Tuning a minibinder against ThiN

The starting design was a 70-residue minibinder with three helices, set against the thiamine-phosphate synthase ThiN from Nitrosopumilales. Its first helix and the beginning of its second lay on a largely hydrophobic surface. Farther along, the second helix met a pair of target lysines, and the third crossed a mix of nonpolar and charged side chains. All structures and outcomes here came from a structural model, so they are plausible predictions that no experiment has checked.

Target sequence: MPEVQTNFVFSKFNPKSTKDVVGITGRIIKLGKIVQIVGDFEYGGSQHVASAIIAINKKFPTIRSAVNIKYNLKILKKFQSKGFRISNYDRTKEPASTKNKENFSILWGVNKAIQNFSLAPDVIFHRGSFGKEPMIIVFGEEPDKVVDKISKLF

Starting binder sequence: FNALARFYRKNNGNFPYPIINLGEPAEEEDRRQLRRLQEEYGEEEGEELFERILEREAEELEEDIRTGRR

Predicted structure:
């Protein structure tokens, strides 16, 4: 099984900065049939996913957990077929002032993706630009809820 | 602020398997689709068609989002 670069985070109530967000910062490895996380919990880790939580939490205060997964259209189609709320943002339309500051880019993008939603999206994605990798982020109220949403795809 | 630590301990130190396993099946299906197109149309033309199909499907999803259907 190839390694998957995954960042899984959970924030304090009303987070103000990435220091209010705890995440898993290690690697995921396969040991035979067992999948194990090699790493630890740390505040301030996984800054891109943590920034996404900070942005969405301002509009939807109950959303405090998120995980990113590698972009794949088939994954998005599965979320869509299960009735999840999906939004996106287009990094090619990102203001020049944010392009060199990845955390600020995530704040802009998430704010753009949620501006027309009255209920929090379950999933936000973007297809990347300027060599920036595409990403899928799944949101929930807490880690268990995030896992539950993903589990429905199986 | 021990909720994520509690979640990790609840899963016995293991990352939730569905999250990890999600990417591999999707990538395998992509490889199968690409291989089929290359077998039918040739290596270069099959790859170009595969990429166009993915782009069209992505545009359809984004249109669904814009029109409020998802």
């Amino acid at each position: 099984m190839p390694e998957v670069q995954t960042n899984f985070v959970f924030s304090k109530f009303n987070p103000k900065s990435t220091k209010d967000v705890v995440g898993i910062t290690g690697r995921i490895i396969k040991l035979g049939k067992i999948v194990q996380i090699v790493g630890d919990f740390e505040y301030g880790g996984s800054q891109h996913v943590a920034s996404a939580i900070i942005a969405i939490n301002k509009k939807f205060p109950t959303i405090r957990s998120a995980v990113n997964i590698k972009y794949n259209l088939k994954i998005l189609k599965k979320f869509q077929s299960k009735g999840f709320r999906i939004s996106n943002y287009d990094r090619t339309k990102e203001p020049a002032s944010t392009k060199n500051k990845e955390n600020f880019s995530i704040l802009w993008g998430v704010n753009k993706a949620i501006q027309n939603f009255s209920l929090a999206p379950d999933v936000i994605f973007h297809r990347g630009s300027f060599g920036k990798e595409p990403m899928i982020i799944v949101f929930g109220e807490e880690p268990d809820k995030v896992v539950d949403k993903i589990s429905k795809l199986f | 602020f021990n909720a994520l630590a509690r979640f990790y301990r609840k899963n016995n130190g293991n990352f939730p398997y569905p999250i990890i396993n999600l990417g591999e099946p999707a990538e395998e299906e992509d490889r199968r689709q690409l291989r089929r197109l290359q077998e039918e149309y040739g290596e270069e033309e099959g790859e170009e068609l595969f990429e166009r199909i993915l782009e069209r499907e992505a545009e359809e999803l984004e249109e669904d989002i814009r029109t409020g259907r998802r």

The first candidate changed binder tyrosine 8 to phenylalanine, in the first helix, where the tyrosine rested against target Phe41. Predicted binding was stronger, and this became the working design. The new ring met target Phe8 and Ile24, although binder Lys10 lost its salt bridge to target Asp144. Removing the hydroxyl probably suited these nonpolar surroundings.

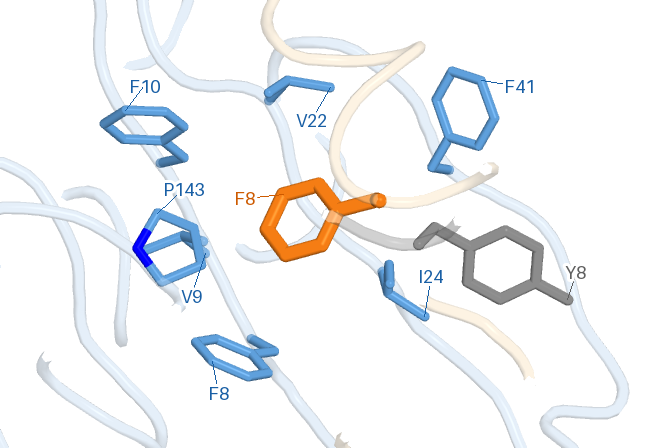
Binder tyrosine 8 (gray) to phenylalanine (orange), with target residues in blue, including Phe8, Ile24 and Phe41. Throughout, dashed lines are the polar contacts of just the one model drawn; some don't hold up in repeat predictions, and the text doesn't count them.

Next came glutamate 62 to tryptophan, in the third helix. The glutamate lightly brushed target Asn88, Phe125 and Arg127. The calculation strongly disfavored the mutation, and it was dropped. The binder could no longer be placed reliably, so there were no new contacts to read. A bulky ring may have fitted poorly where an acid could complement the arginine.

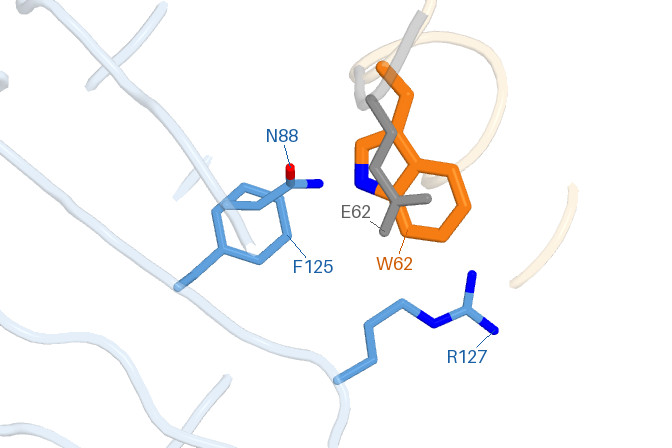
Binder glutamate 62 to tryptophan, with target Asn88, Phe125 and Arg127.

One candidate paired phenylalanine 1 to glutamate with proline 18 to leucine. The terminal phenylalanine lay on target Val22 and Tyr43, while the proline, in the second helix, grazed target Val147, Ile150, Ser151 and Phe154. The pair was predicted to be beneficial and was kept. Binder Glu1 found no lasting partner, but Leu18 settled against target Ser151 and Phe154, and binder Asn2 hydrogen-bonded to the backbone of target Phe41. Leucine may have filled its site better, though the two mutations were not tested separately.

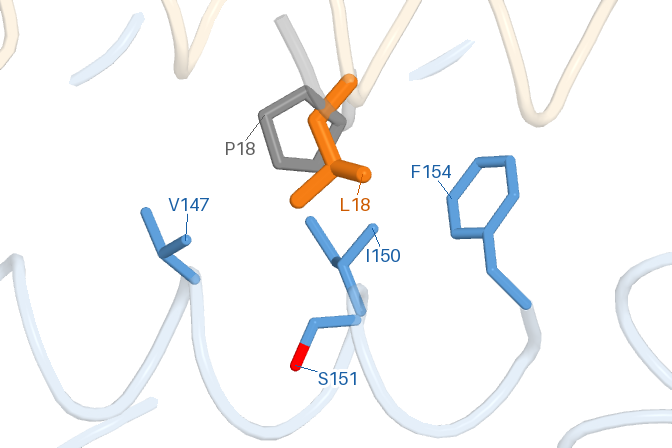
Binder proline 18 to leucine, with target Val147, Ile150, Ser151 and Phe154.

Proline 16 to leucine altered a second-helix residue that sat against target Ile28 and Val35. It was predicted to be neutral, and the proline stayed. Leucine held both contacts and reached target Ile37, but the extra contact apparently brought no net gain.

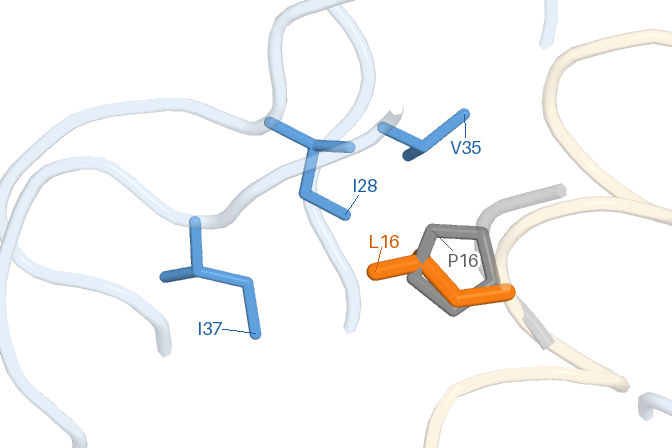
Binder proline 16 to leucine, with target Ile28, Val35 and Ile37.

Leucine 18 to asparagine replaced the side chain lying on target Ser151 and Phe154. Predicted binding was weaker, so leucine remained. Asparagine touched only Phe154, which suggested that a shorter, polar group covered this patch less well.

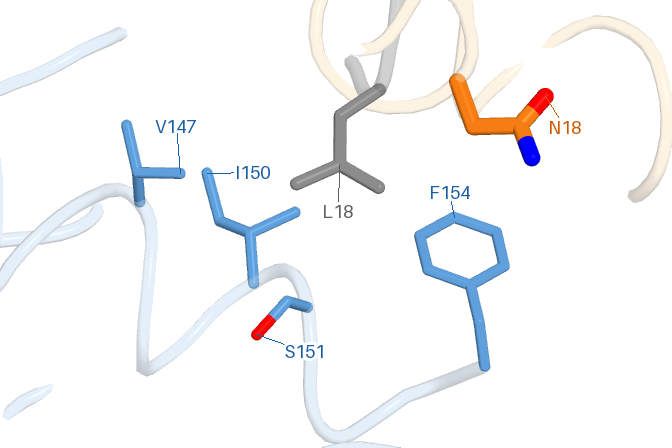
Binder leucine 18 to asparagine, with target Val147, Ile150, Ser151 and Phe154.

In the third helix, isoleucine 65 to phenylalanine changed a residue nestled against target Ile86, Ser87, Asn88 and Phe125. This was predicted to be deleterious and was set aside. The ring traded Ser87 and Asn88 for target Gln80, and nearby binder Leu61 lost target Leu76 and Phe125. The larger side chain probably disturbed its neighbor's fit.

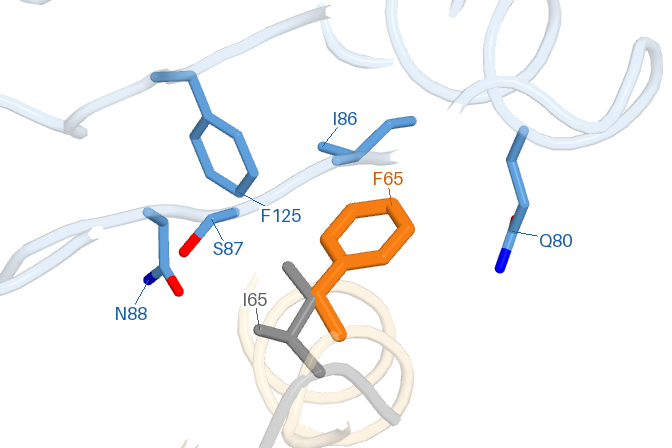
Binder isoleucine 65 to phenylalanine, with target Gln80, Ile86, Ser87, Asn88 and Phe125.

The same helix then received glutamate 57 to proline, at a position touching target Leu73. The mutation was predicted to be severely damaging and was discarded. No dependable arrangement of the complex emerged. Proline lacks the backbone hydrogen that helical bonding needs, so it may have distorted the helix.

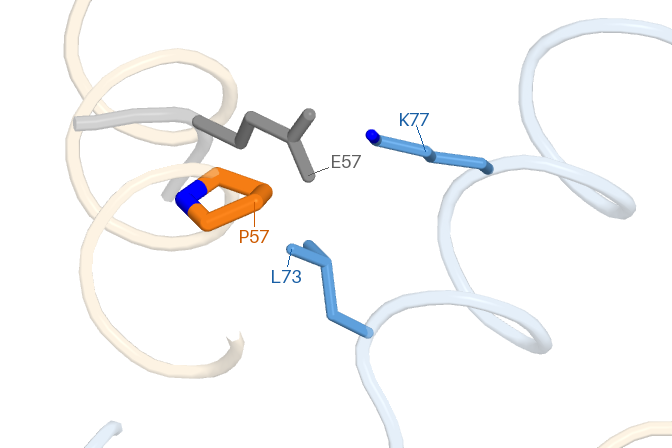
Binder glutamate 57 to proline, with target Leu73 and Lys77.

Alanine 26 to tyrosine enlarged a second-helix residue that contacted target Asn72 and Ile75. The calculation disfavored it, and alanine was retained. Tyrosine met target Lys74 and Ile75 and hydrogen-bonded to the backbone of target Leu153, but it left Asn72, and binder Phe15 and Ile19 lost target Val67 and Ile69, respectively. Making room for the ring may have shifted the helix.

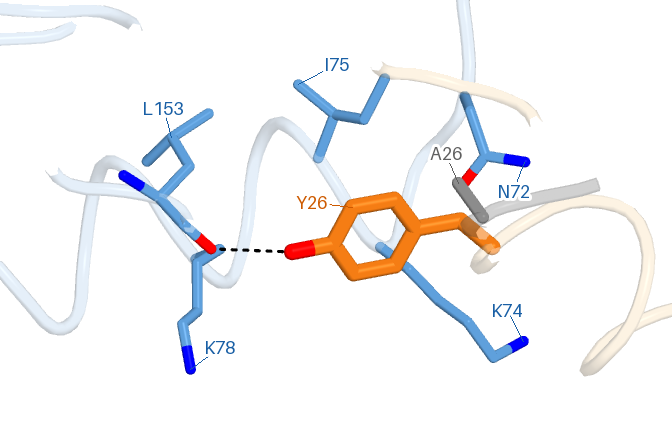
Binder alanine 26 to tyrosine, with target Asn72, Lys74, Ile75 and Leu153.

Alanine 26 to proline tested the same spot beside target Asn72 and Ile75. Predicted binding was weaker, leaving the working design unchanged. Proline kept only Ile75 and may also have strained the helix. Both replacements gave up Asn72, hinting that alanine fitted this site particularly well.

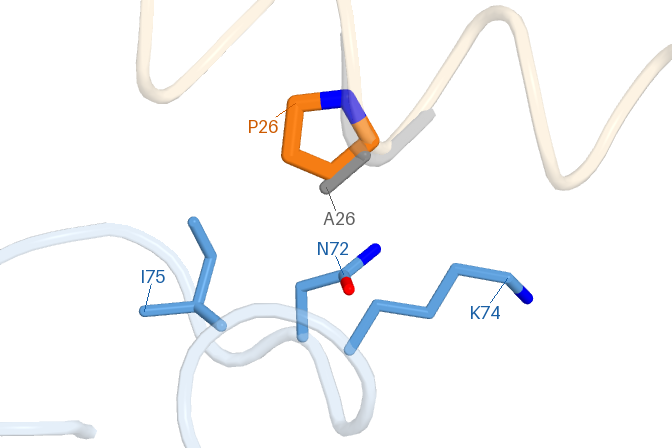
Binder alanine 26 to proline, with target Asn72, Lys74 and Ile75.

Leucine 18 to aspartate returned to the position facing target Ser151 and Phe154. It was predicted to be deleterious and was not kept. Like asparagine, aspartate reached only Phe154, consistent with a preference for a larger, nonpolar side chain.

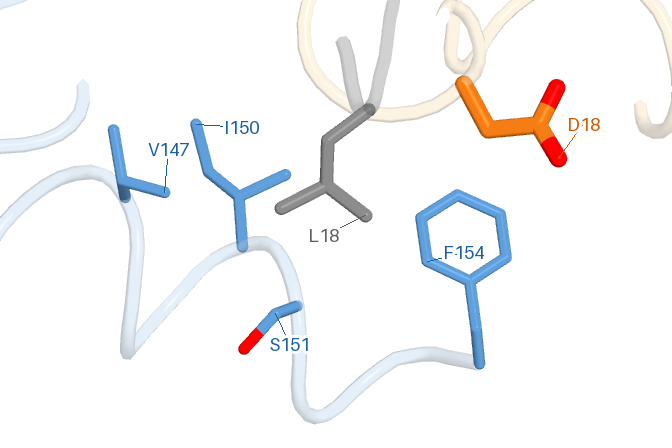
Binder leucine 18 to aspartate, with target Val147, Ile150, Ser151 and Phe154.

A helical turn away, asparagine 21 to alanine trimmed another residue resting on target Phe154. The calculation favored this candidate, which became the working design. Alanine preserved the contact, and binder Tyr17 gained a hydrogen bond to the backbone of target Val35, while binder Asn2 lost its bond to target Phe41. A small, helix-friendly methyl group plausibly suited the aromatic ring better than an amide did.

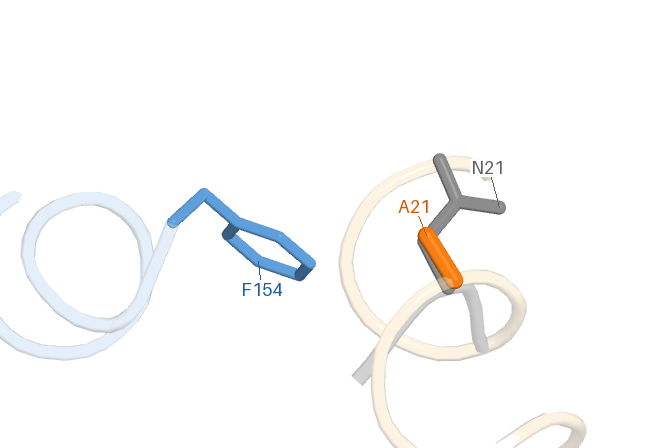
Binder asparagine 21 to alanine, with target Phe154.

Proline 16 to leucine was then tried in this new background, where the proline touched target Ile28, Gln36 and Ile37. This time predicted binding was weaker, and proline stayed. Leucine contacted target Ile28, Val35 and Ile37 as before, but the new hydrogen bond from binder Tyr17 disappeared. That loss could explain why a once neutral mutation now carried a cost.

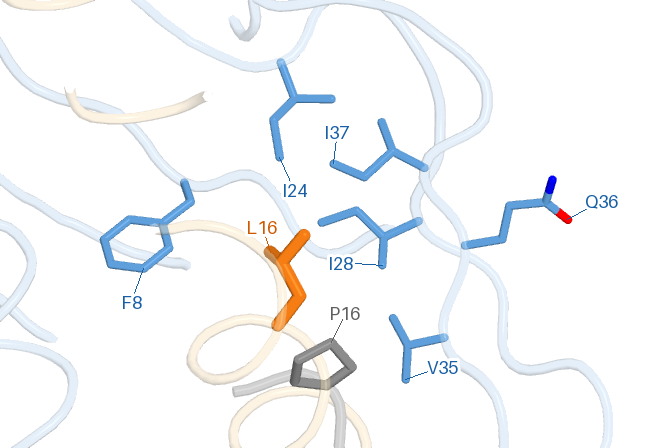
Binder proline 16 to leucine, with target Ile28, Val35, Gln36 and Ile37.

Asparagine 11 to serine changed a binder loop residue with no persistent target partner. It was predicted to be tolerated, without benefit, and was not adopted. Serine made no stable contact either, probably because the position lay outside the interface.

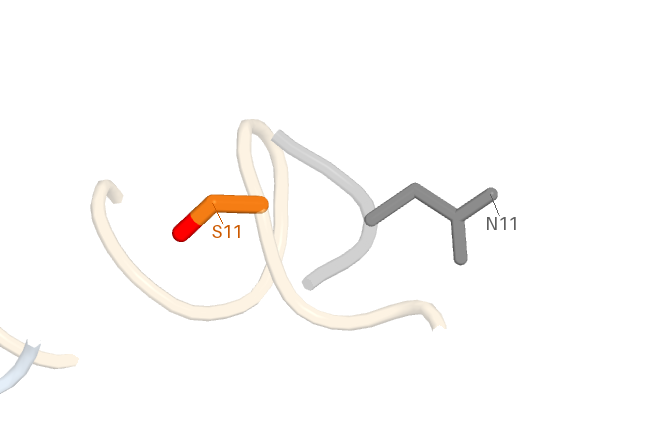
Binder asparagine 11 to serine, with the old binder overlaid on the new pose and no target residue near enough to draw.

Tyrosine 17 to phenylalanine removed the hydroxyl from a second-helix residue that leaned on target Val35 and bonded to its backbone. The mutation was predicted to be damaging, so tyrosine remained. Phenylalanine made no hydrogen bond and only skimmed Val35. Unlike at binder position 8, the hydroxyl here seemed to anchor the ring.

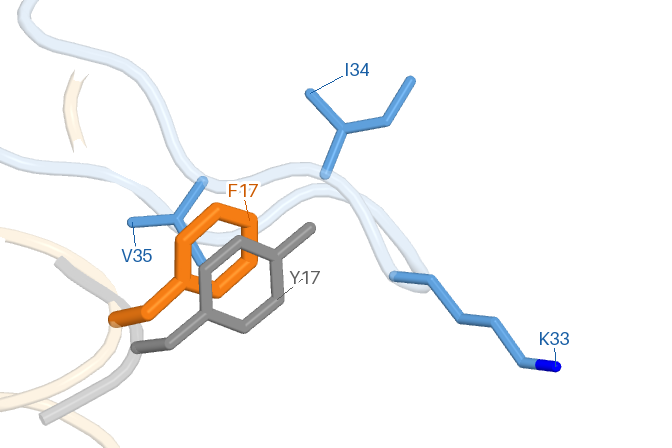
Binder tyrosine 17 to phenylalanine, with target Lys33, Ile34 and Val35.

Alanine 58 to isoleucine and leucine 61 to isoleucine came together in the third helix. The alanine touched target Leu73 and Arg127, and the leucine touched target Leu76, Gln80 and Phe125. The pair was predicted to be neutral, and neither was carried forward. Binder Ile58 added target Phe125, whereas Ile61 kept only Phe125. A gain at one position may have offset a loss at the other.

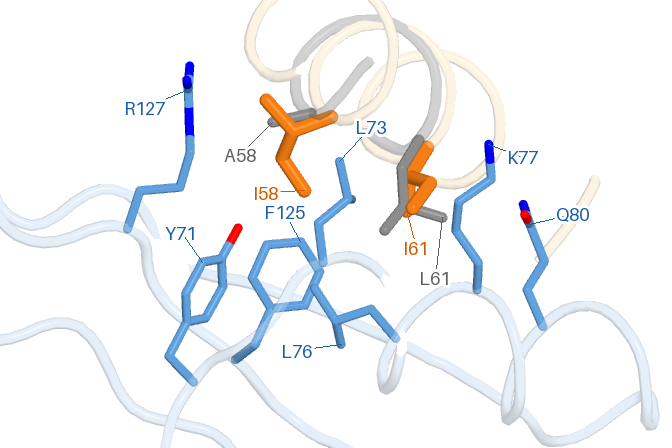
Binder alanine 58 and leucine 61 to isoleucine, with target Leu73, Leu76, Gln80, Phe125 and Arg127.

Another candidate combined proline 25 to valine, in the second helix, with leucine 54 to glutamine, in the third. The proline had no consistent contact, and the leucine just reached target Leu73. The combination was predicted to be advantageous and was kept. Binder Val25 brushed target Lys78 and Phe154, and binder Gln54 hydrogen-bonded to target Lys74. The bond from binder Asn2 to target Phe41 also returned. Either the new polar contact or the removal of a helical proline could have helped, and their effects could not be separated.

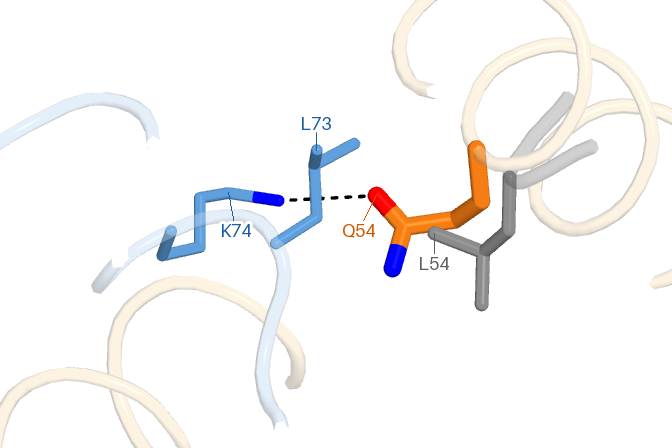
Binder leucine 54 to glutamine, with target Leu73 and Lys74.

That candidate was the best overall, favored far above the starting design and with a confidently predicted interface. Its new residues were Glu1, Phe8, Leu18, Ala21, Val25 and Gln54.

Final binder sequence: ENALARFFRKNNGNFPYLIIALGEVAEEEDRRQLRRLQEEYGEEEGEELFERIQEREAEELEEDIRTGRR

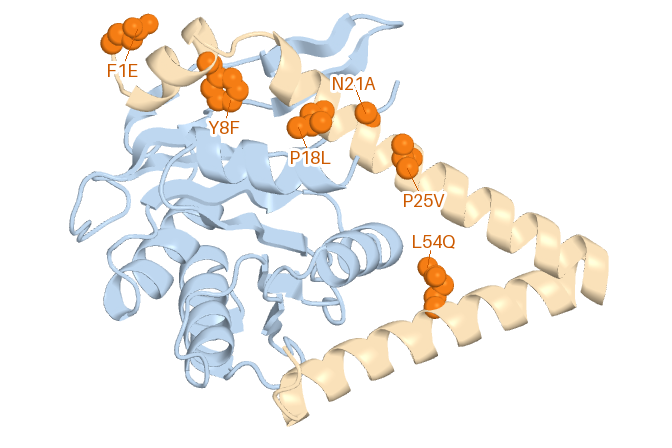
The final complex, with the target pale blue, the binder pale orange and the side chains that differ from the start as orange spheres.

Against this target, the predictions favored a broad hydrophobic face. Binder Leu4, Phe7, Phe8 and Phe15 covered the region around target Phe8, Phe41, Pro143 and Val147. Binder Leu18, Ala21 and Leu22 gathered around target Phe154, and binder Leu61 and Ile65 lay on target Phe125. Among the residues tried, the calculation preferred phenylalanine at binder position 8, leucine at 18, alanine at 21 and 26, and isoleucine at 65.

The favored design also gave its polar groups specific partners. Binder Tyr17 bonded to the backbone of target Val35, and binder Gln54 to target Lys74. Binder Glu24, Glu27, Glu29 and Asp30 paired with target lysines, and binder Glu55 and Glu62 with target Arg127, although most of these acids were never varied. The predictions argued against short polar residues at binder position 18, aromatic bulk at 26, 62 or 65, new prolines at 26 or 57, and changes that cost Tyr17 its hydrogen bond.